A nanobody against a bacterial ArsR-type protein

The surface this nanobody covers lies near the C-terminus of its target, a bacterial HTH ArsR-type domain-containing protein. It consists mainly of a helix and the following loop, where charged and nonpolar side chains sit close together. All structures and binding outcomes here are computed, and none has been tested by experiment.

Target sequence: MHLITVKLEEVFQALADRTRIRIMRLLVDTGEEICLCELVDSLQELQYKLSRHLKTLRQAGLLTTIKDGRWLYHRLVTGSPTMGPLSDLIRSVPDEDDVFSGDLARFRERICLREDGRCRVGIQTSDLATGAR

Starting nanobody: QVQLVESGGGLVQAGGSLRLSCTASGYEGSFLMMAWYRQAPGKERELVAAIFLSRPTYYADSVKGRFTISRDNTKNTVSLQMDSLKPEDTAVYYCNAVESTGRRGGLIKFWGQGTQVTVSS

Computed backbone of the complex, before any changes:
Amino acid sequence: MHLITVKLEEVFQALADRTRIRIMRLLVDTGEEICLCELVDSLQELQYKLSRHLKTLRQAGLLTTIKDGRWLYHRLVTGSPTMGPLSDLIRSVPDEDDVFSGDLARFRERICLREDGRCRVGIQTSDLATGAR
Amino acid sequence: QVQLVESGGGLVQAGGSLRLSCTASGYEGSFLMMAWYRQAPGKERELVAAIFLSRPTYYADSVKGRFTISRDNTKNTVSLQMDSLKPEDTAVYYCNAVESTGRRGGLIKFWGQGTQVTVSS
């Protein structure tokens, strides 16, 4: 496990985006490690955009990846003294227009496709899978 | 106690049709997902079709256009209409239902005992 120490201002810069906040909220609310395909289907955002957002969050030290077979799982970094307070802040954000609850509801149905707790099925919203942009 | 009971399996000639049905008892709510899996001899179990409360249905590529899954949430019944059957569809078909535990996205999966589908050439 590589822990990258980043300055707090870089963390806040990484969080200054609606989609990145949605990713963080879903991870905080569920406590799950989540595949890109599951994020695509849950947030209903284009695969290439989410892939870039995940990279930004990883470079800010907020996420780490875990490989299991062909699947990459993204999870919140643990063991950082700032992650607890930051997670509490993310959890406290009001859910205007039910964006977070919509993401969570779609996620809960999407993970039913897992077998033995692991991903087996790729992106199901096929028009969002065109990541060549 | 949740119990899933499948029916509708049998022997059919290639090109024929079968309709599988599965009813869940002992559960008062609606499942997040109901699904059909299948397992042929010597192969891993595979997801065939799944139906959700709000998400689009899922179909494996091998059955898309030939199989149709449907559900009746008031009776917790899921059905699989199987048309244009092929010998490679021969398998034991299992009903599956999934509910949330309410804890951090945890899931409880229930399984039927399976029904045999045999497609002769």
């Amino acid at each position: 496990m590589h822990l990258i120490t980043v300055k707090l201002e870089e963390v806040f810069q990484a969080l200054a985006d609606r989609t990145r906040i949605r990713i963080m909220r879903l991870l905080v609310d569920t406590g799950e490690e989540i595949c890109l395909c599951e994020l695509v289907d849950s947030l209903q955002e284009l695969q290439y955009k989410l892939s870039r957002h995940l990279k930004t969050l990883r470079q800010a030290g907020l996420l780490t990846t875990i490989k299991d077979g062909r699947w990459l799982y993204h999870r919140l970094v643990t063991g950082s003294p700032t992650m607890g307070p930051l997670s509490d802040l993310i959890r406290s954000v009001p859910d205007e227009d039910d964006v977070f609850s919509g993401d969570l509801a779609r996620f809960r149905e999407r993970i039913c496709l897992r077998e033995d707790g692991r991903c087996r099925v790729g992106i199901q919203t096929s028009d969002l899978a065109t990541g060549a942009r | 106690q949740v119990q899933l009971v499948e029916s509708g399996g049998g022997l059919v000639q290639a090109g024929g049709s079968l309709r599988l049905s599965c009813t869940a008892s002992g559960y008062e709510g609606s499942f997040l997902m109901m699904a059909w899996y299948r397992q042929a001899p010597g192969k891993e179990r595979e997801l065939v079709a799944a139906i959700f409360l709000s998400r689009p249905t899922y179909y494996a590529d091998s059955v898309k256009g030939r199989f149709t899954i449907s559900r009746d949430n008031t009776k917790n019944t899921v059905s699989l209409q199987m048309d244009s059957l092929k010998p490679e569809d021969t398998a034991v078909y299992y009903c599956n239902a999934v509910e949330s535990t309410g804890r951090r996205g945890g899931l409880i999966k229930f399984w039927g005992q399976g029904t045999q589908v045999t497609v002769s050439s």

Numbering is sequential along each chain, not by an antibody scheme. At the outset, the nanobody's CDR1 touches target Cys112, CDR2 reaches Asp41, Glu109, Arg110, Leu113, Val121 and Gln124, and CDR3 meets Ile111, Cys112 and Arg114. Each trial mutates the template, the best nanobody so far, and is compared with it.

The first trial is Phe52Tyr in CDR2, where the phenyl ring rests on target Glu109 and Leu113. Under this mutation, predicted affinity falls sharply. Tyrosine keeps only the Glu109 contact, and binder Tyr58 loses target Leu113 and Val121. The added hydroxyl may be hard to accommodate without shifting neighbouring residues.

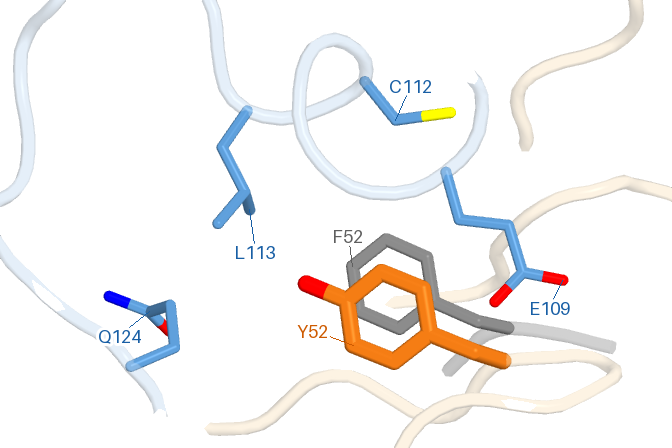
Phe52Tyr beside target Glu109, Cys112, Leu113 and Gln124, with the old side chain gray, the new one orange and the target's residues blue. Here and below, any dashes link polar atoms that lie close in one sampled model; the text goes by what most predictions agree on, which may be fewer bonds.

Gly105Met and Lys109Arg come together in CDR3. The glycine grazes target Glu32 and Ile111, while the lysine hydrogen-bonds to the backbone of Cys112 and Arg114. This variant is predicted to bind more strongly and becomes the template. Arginine preserves both bonds, methionine spreads across target Thr30, Glu32, Phe107, Arg108 and Ile111, and binder Arg104 gains contacts. Filling vacant space is a plausible benefit, but neither mutation is tested alone.

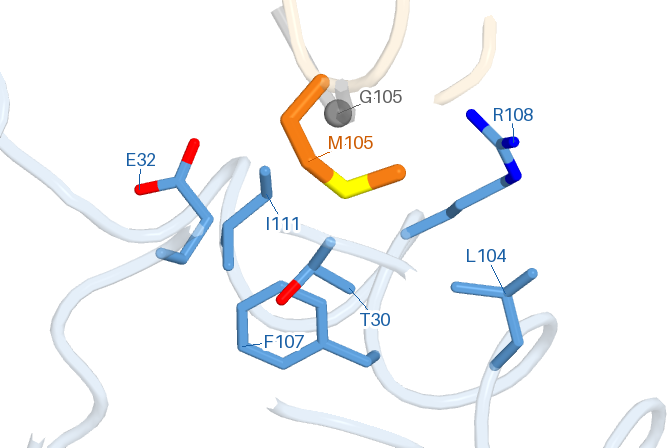
Gly105Met with target Thr30, Glu32, Leu104, Phe107, Arg108 and Ile111.

Met33Ile alters a CDR1 residue lying against target Cys112. According to the prediction, the variant binds far worse than the template. Isoleucine still touches Cys112, so the contacts do not explain the drop. Its branched shape may fit less well than flexible methionine.

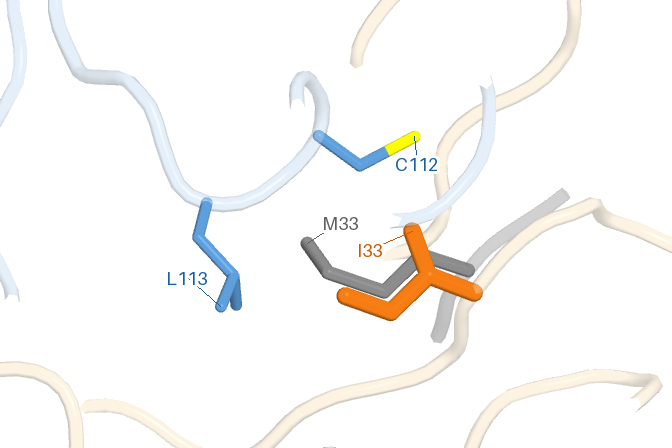
Met33Ile near target Cys112 and Leu113.

Tyr58Phe removes the hydroxyl from a CDR2 ring that covers target Leu113, Val121 and Gln124. Modelled affinity is similar, and the template stays. Phenylalanine retains Val121 and Gln124 but not Leu113, suggesting that the hydroxyl contributes little.

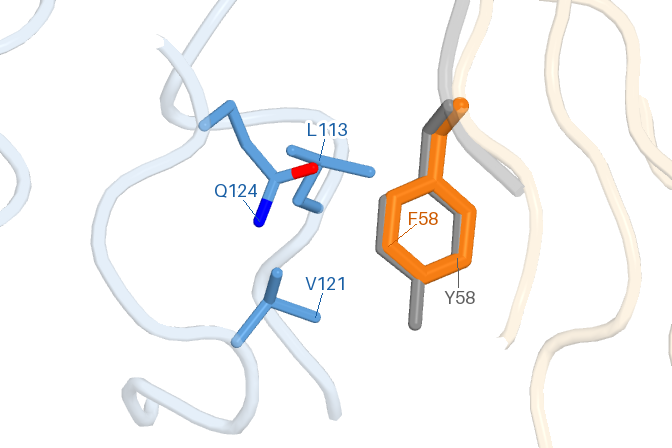
Tyr58Phe with target Leu113, Val121 and Gln124.

Ala50Tyr enlarges a CDR2 residue that only brushes target Leu113. The computed verdict is much weaker binding. Tyrosine packs against Leu113 and hydrogen-bonds to Gln124, but binder Arg55 trades its salt bridge with target Asp41 for one with Glu109 and loses a backbone hydrogen bond. The bulky ring probably disturbs how the loop sits.

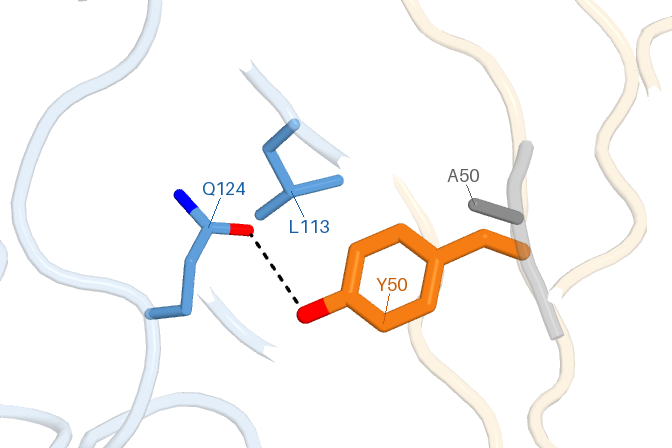
Ala50Tyr beside target Leu113 and Gln124.

Arg104Lys changes a CDR3 residue whose side chain hydrogen-bonds to the backbone of target Val28, Asp29 and Thr30. With this mutation, predicted affinity holds steady, and the template is kept. Lysine loses those bonds while retaining packing on Thr30 and a backbone bond to Arg108. The lost bonds apparently add little.

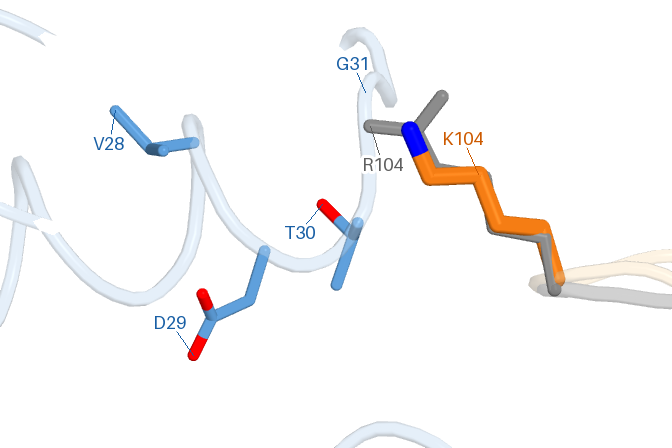
Arg104Lys near target Val28, Asp29, Thr30 and Gly31.

Arg109Tyr replaces the binder arginine that bonds to the backbone of target Cys112 and Arg114. The variant is expected to bind less strongly. Tyrosine keeps only the bond to Cys112. A flexible, positively charged side chain, whether lysine or arginine, seems better able to bridge both sites.

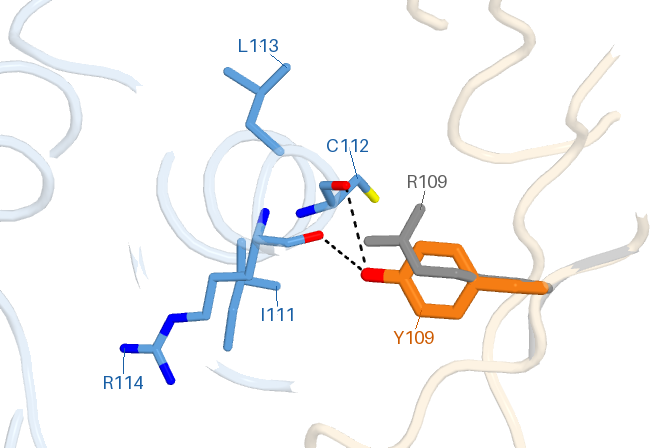
Arg109Tyr with target Ile111, Cys112, Leu113 and Arg114.

Arg55Tyr in CDR2 is paired with Val98Trp in CDR3. The arginine forms a salt bridge with target Asp41 and lies against Glu109 and the similarly charged Arg110, while the valine touches Cys112. The prediction places this variant below the template. Tyrosine hydrogen-bonds to Asp41 and extends to Leu113 and Gln124, tryptophan still touches only Cys112, and binder Leu107 loses target Ile111. Crowding is possible, though neither mutation can be singled out.

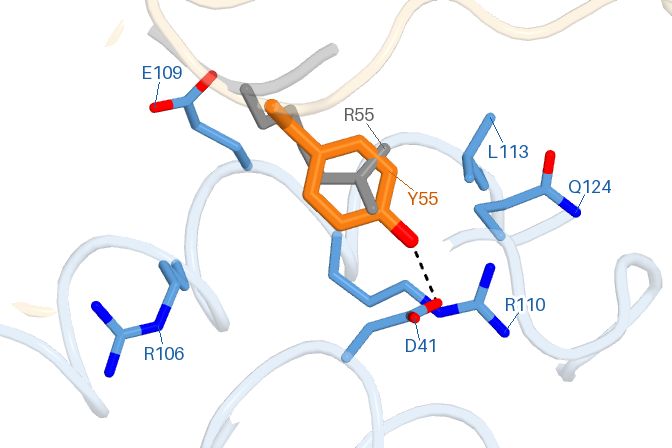
Arg55Tyr among target Asp41, Arg106, Glu109, Arg110, Leu113 and Gln124.

Arg55Pro replaces the same arginine, which also makes a backbone hydrogen bond to target Glu109. Modelled affinity is lower than the template's. Proline makes no lasting contact with the target. It lacks both a long side chain and a backbone NH, which probably accounts for the lost packing and bonding.

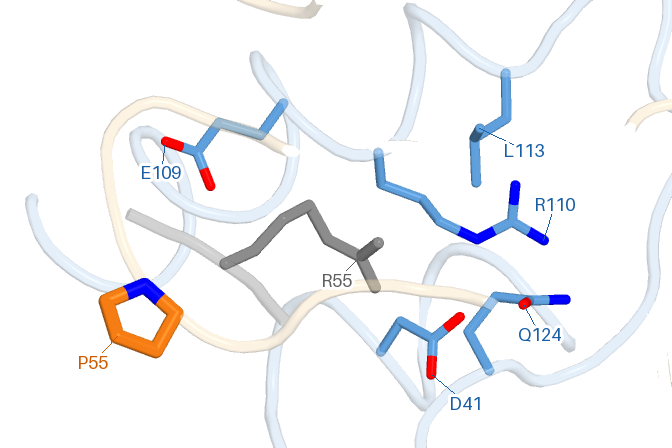
Arg55Pro near target Asp41, Glu109, Arg110, Leu113 and Gln124.

Ala50Pro returns to the alanine at the edge of target Leu113. Binding is computed to worsen. Proline presses against Leu113, but binder Arg55 loses its packing on target Arg110, and binder Tyr58 loses Val121. As with tyrosine, a gain at position 50 appears to come at the expense of other CDR2 residues.

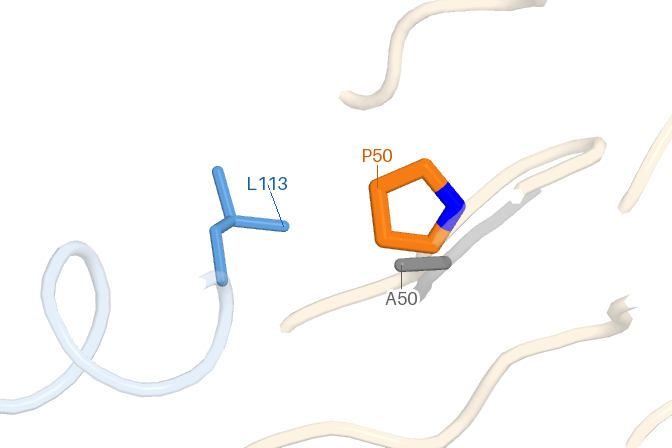
Ala50Pro beside target Leu113.

Tyr58Leu exchanges the ring over target Leu113, Val121 and Gln124 for an aliphatic side chain. Under this mutation, predicted affinity goes down. Leucine holds Leu113 and Gln124 but misses Val121. Since phenylalanine is tolerated and does touch Val121, the reach of an aromatic ring seems to matter.

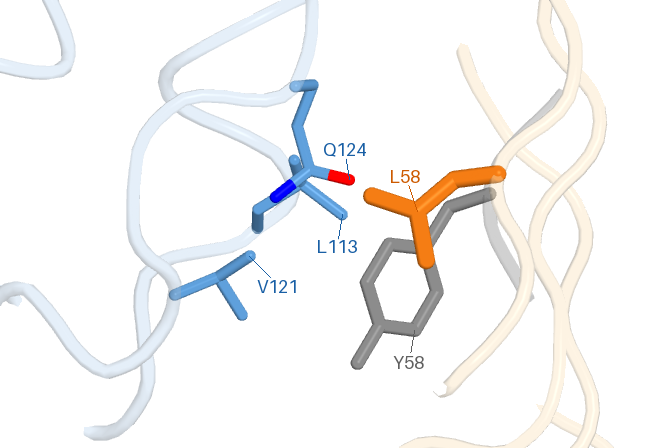
Tyr58Leu with target Leu113, Val121 and Gln124.

Leu53Ile alters a CDR2 residue in only glancing contact with target Glu109. The variant is expected to bind about as strongly, and the template stands. Isoleucine is equally peripheral, which probably explains why the change in branching matters little.

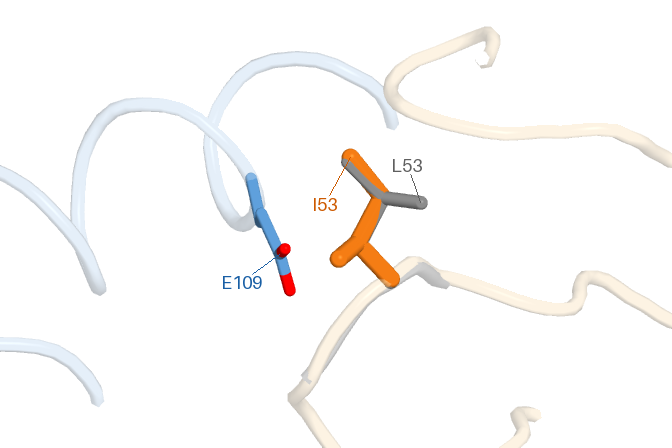
Leu53Ile near target Glu109.

Arg55Leu removes the charge that pairs with target Asp41 and sits near Arg110. According to the prediction, this variant binds better, and it becomes the template. Leucine packs against Arg106, Glu109 and Arg110 and keeps the backbone bond to Glu109, while binder Leu53 adds another. Nonpolar contact with the stems of these charged side chains, together with relief from repulsion by Arg110, plausibly outweighs the lost salt bridge.

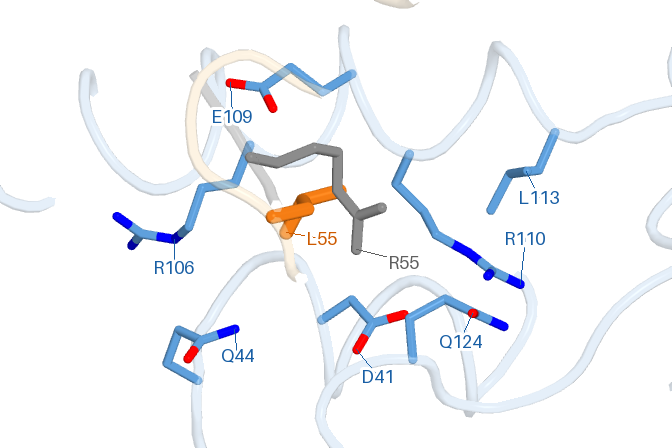
Arg55Leu among target Asp41, Gln44, Arg106, Glu109, Arg110, Leu113 and Gln124.

Leu32Arg in CDR1 is combined with Leu53Ala in CDR2. The first leucine lies against target Arg108 and Cys112, and the second bonds to Glu109 through its backbone. Modelled affinity is lower than the template's. Alanine preserves that bond. Arginine hydrogen-bonds to the backbone of target Arg108 but brings two positive charges together, and binder Arg104 loses its own bond to Arg108. Repulsion may contribute, although the two mutations are not separated.

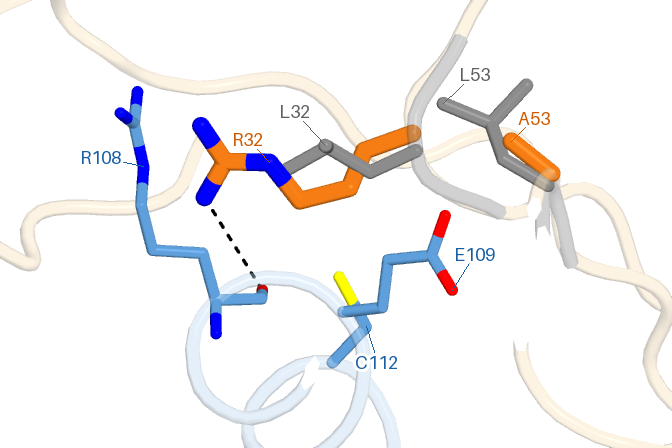
Leu32Arg and Leu53Ala with target Arg108, Glu109 and Cys112.

Ser100Asn changes a CDR3 residue that scarcely reaches target Arg108. The computed verdict is essentially unchanged binding, so the template remains. Asparagine is just as marginal a contact, suggesting that this position bears little of the interface.

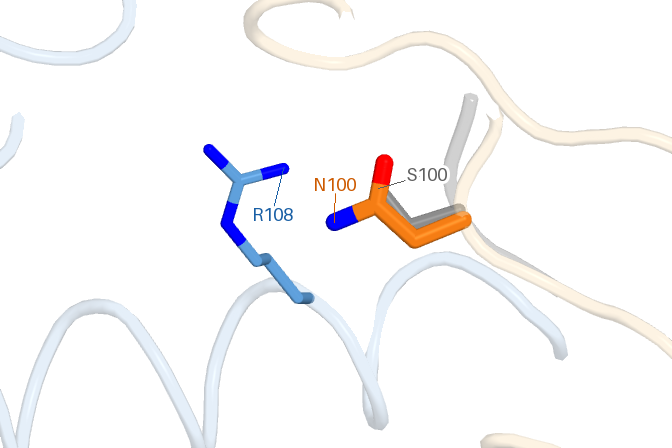
Ser100Asn near target Arg108.

Pro56Asn replaces a CDR2 proline resting on target Gln124. With this mutation, predicted affinity declines. Asparagine hydrogen-bonds to target Glu109 instead, but binder Leu53 and Leu55 both lose their backbone bonds to that glutamate. Proline's rigidity probably helps hold the loop in a shape that makes them.

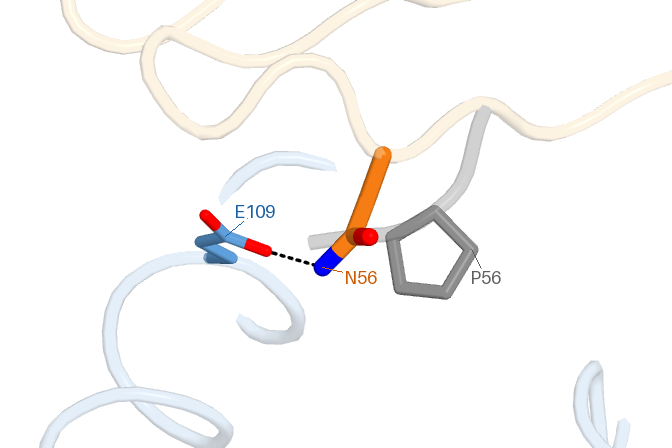
Pro56Asn beside target Glu109, with the old binder laid onto the new pose.

Phe52Leu shrinks the side chain lying on target Glu109 and Leu113. The variant is predicted to bind more strongly and becomes the template. Leucine retains only Glu109, and binder Leu32 loses target Arg108, so the contacts do not explain the gain. Tyrosine also loses Leu113 yet fares far worse, which hints that a smaller nonpolar residue simply fits this space better.

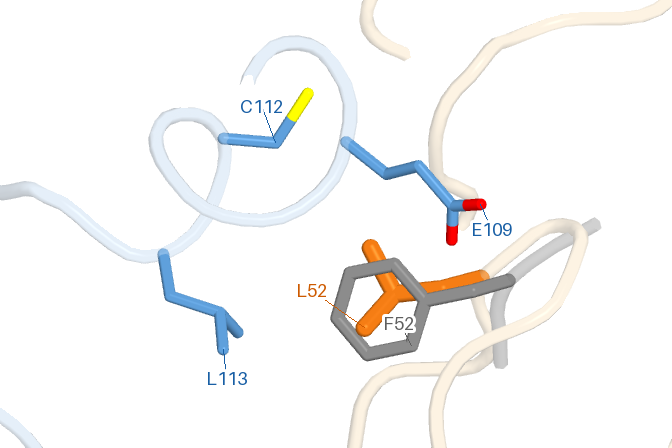
Phe52Leu with target Glu109, Cys112 and Leu113.

This last template is the best design overall, carrying Phe52Leu, Arg55Leu, Gly105Met and Lys109Arg. Its interface is modelled with confidence, and it is predicted to bind far better than the starting nanobody.

Final nanobody: QVQLVESGGGLVQAGGSLRLSCTASGYEGSFLMMAWYRQAPGKERELVAAILLSLPTYYADSVKGRFTISRDNTKNTVSLQMDSLKPEDTAVYYCNAVESTGRRMGLIRFWGQGTQVTVSS

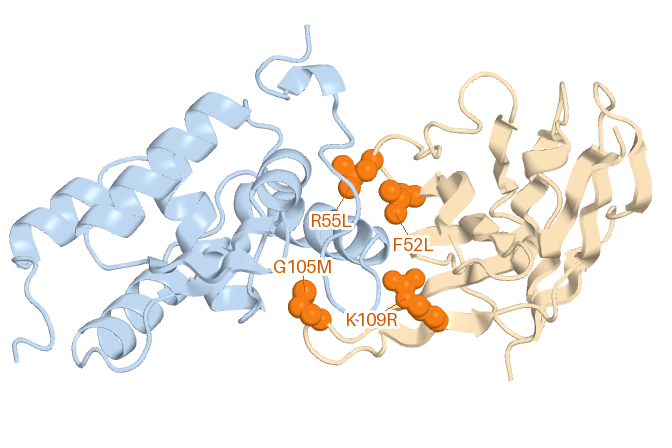
The whole final complex, with the target pale blue, the binder pale orange and side chains that differ from the start as orange spheres.

The predictions favor a binder that surrounds target Cys112 with nonpolar side chains, here Leu32, Met33, Val98 and Leu107, and engages target Glu109 through the backbone of binder residues 53 to 55 and the hydroxyl of Ser54. In CDR2 they favor a small residue at 50, leucine at 52 and 55, proline at 56, and an aromatic ring at 58 that reaches target Val121 and Gln124. In CDR3 they favor, as a pair, methionine at 105 against target Phe107 and Ile111 and arginine at 109 bridging the backbone of Cys112 and Arg114. Binder positions 53, 100 and 104 tolerate conservative changes.

The predictions disfavor tyrosine at binder positions 50, 52 and 109, proline at 50 and 55, isoleucine at 33, asparagine at 56 and leucine at 58. Positive charge beside target Arg110, and possibly Arg108, also calls for caution. On this surface, a new hydrogen bond appears to be worth less than a fit that keeps CDR2 well seated.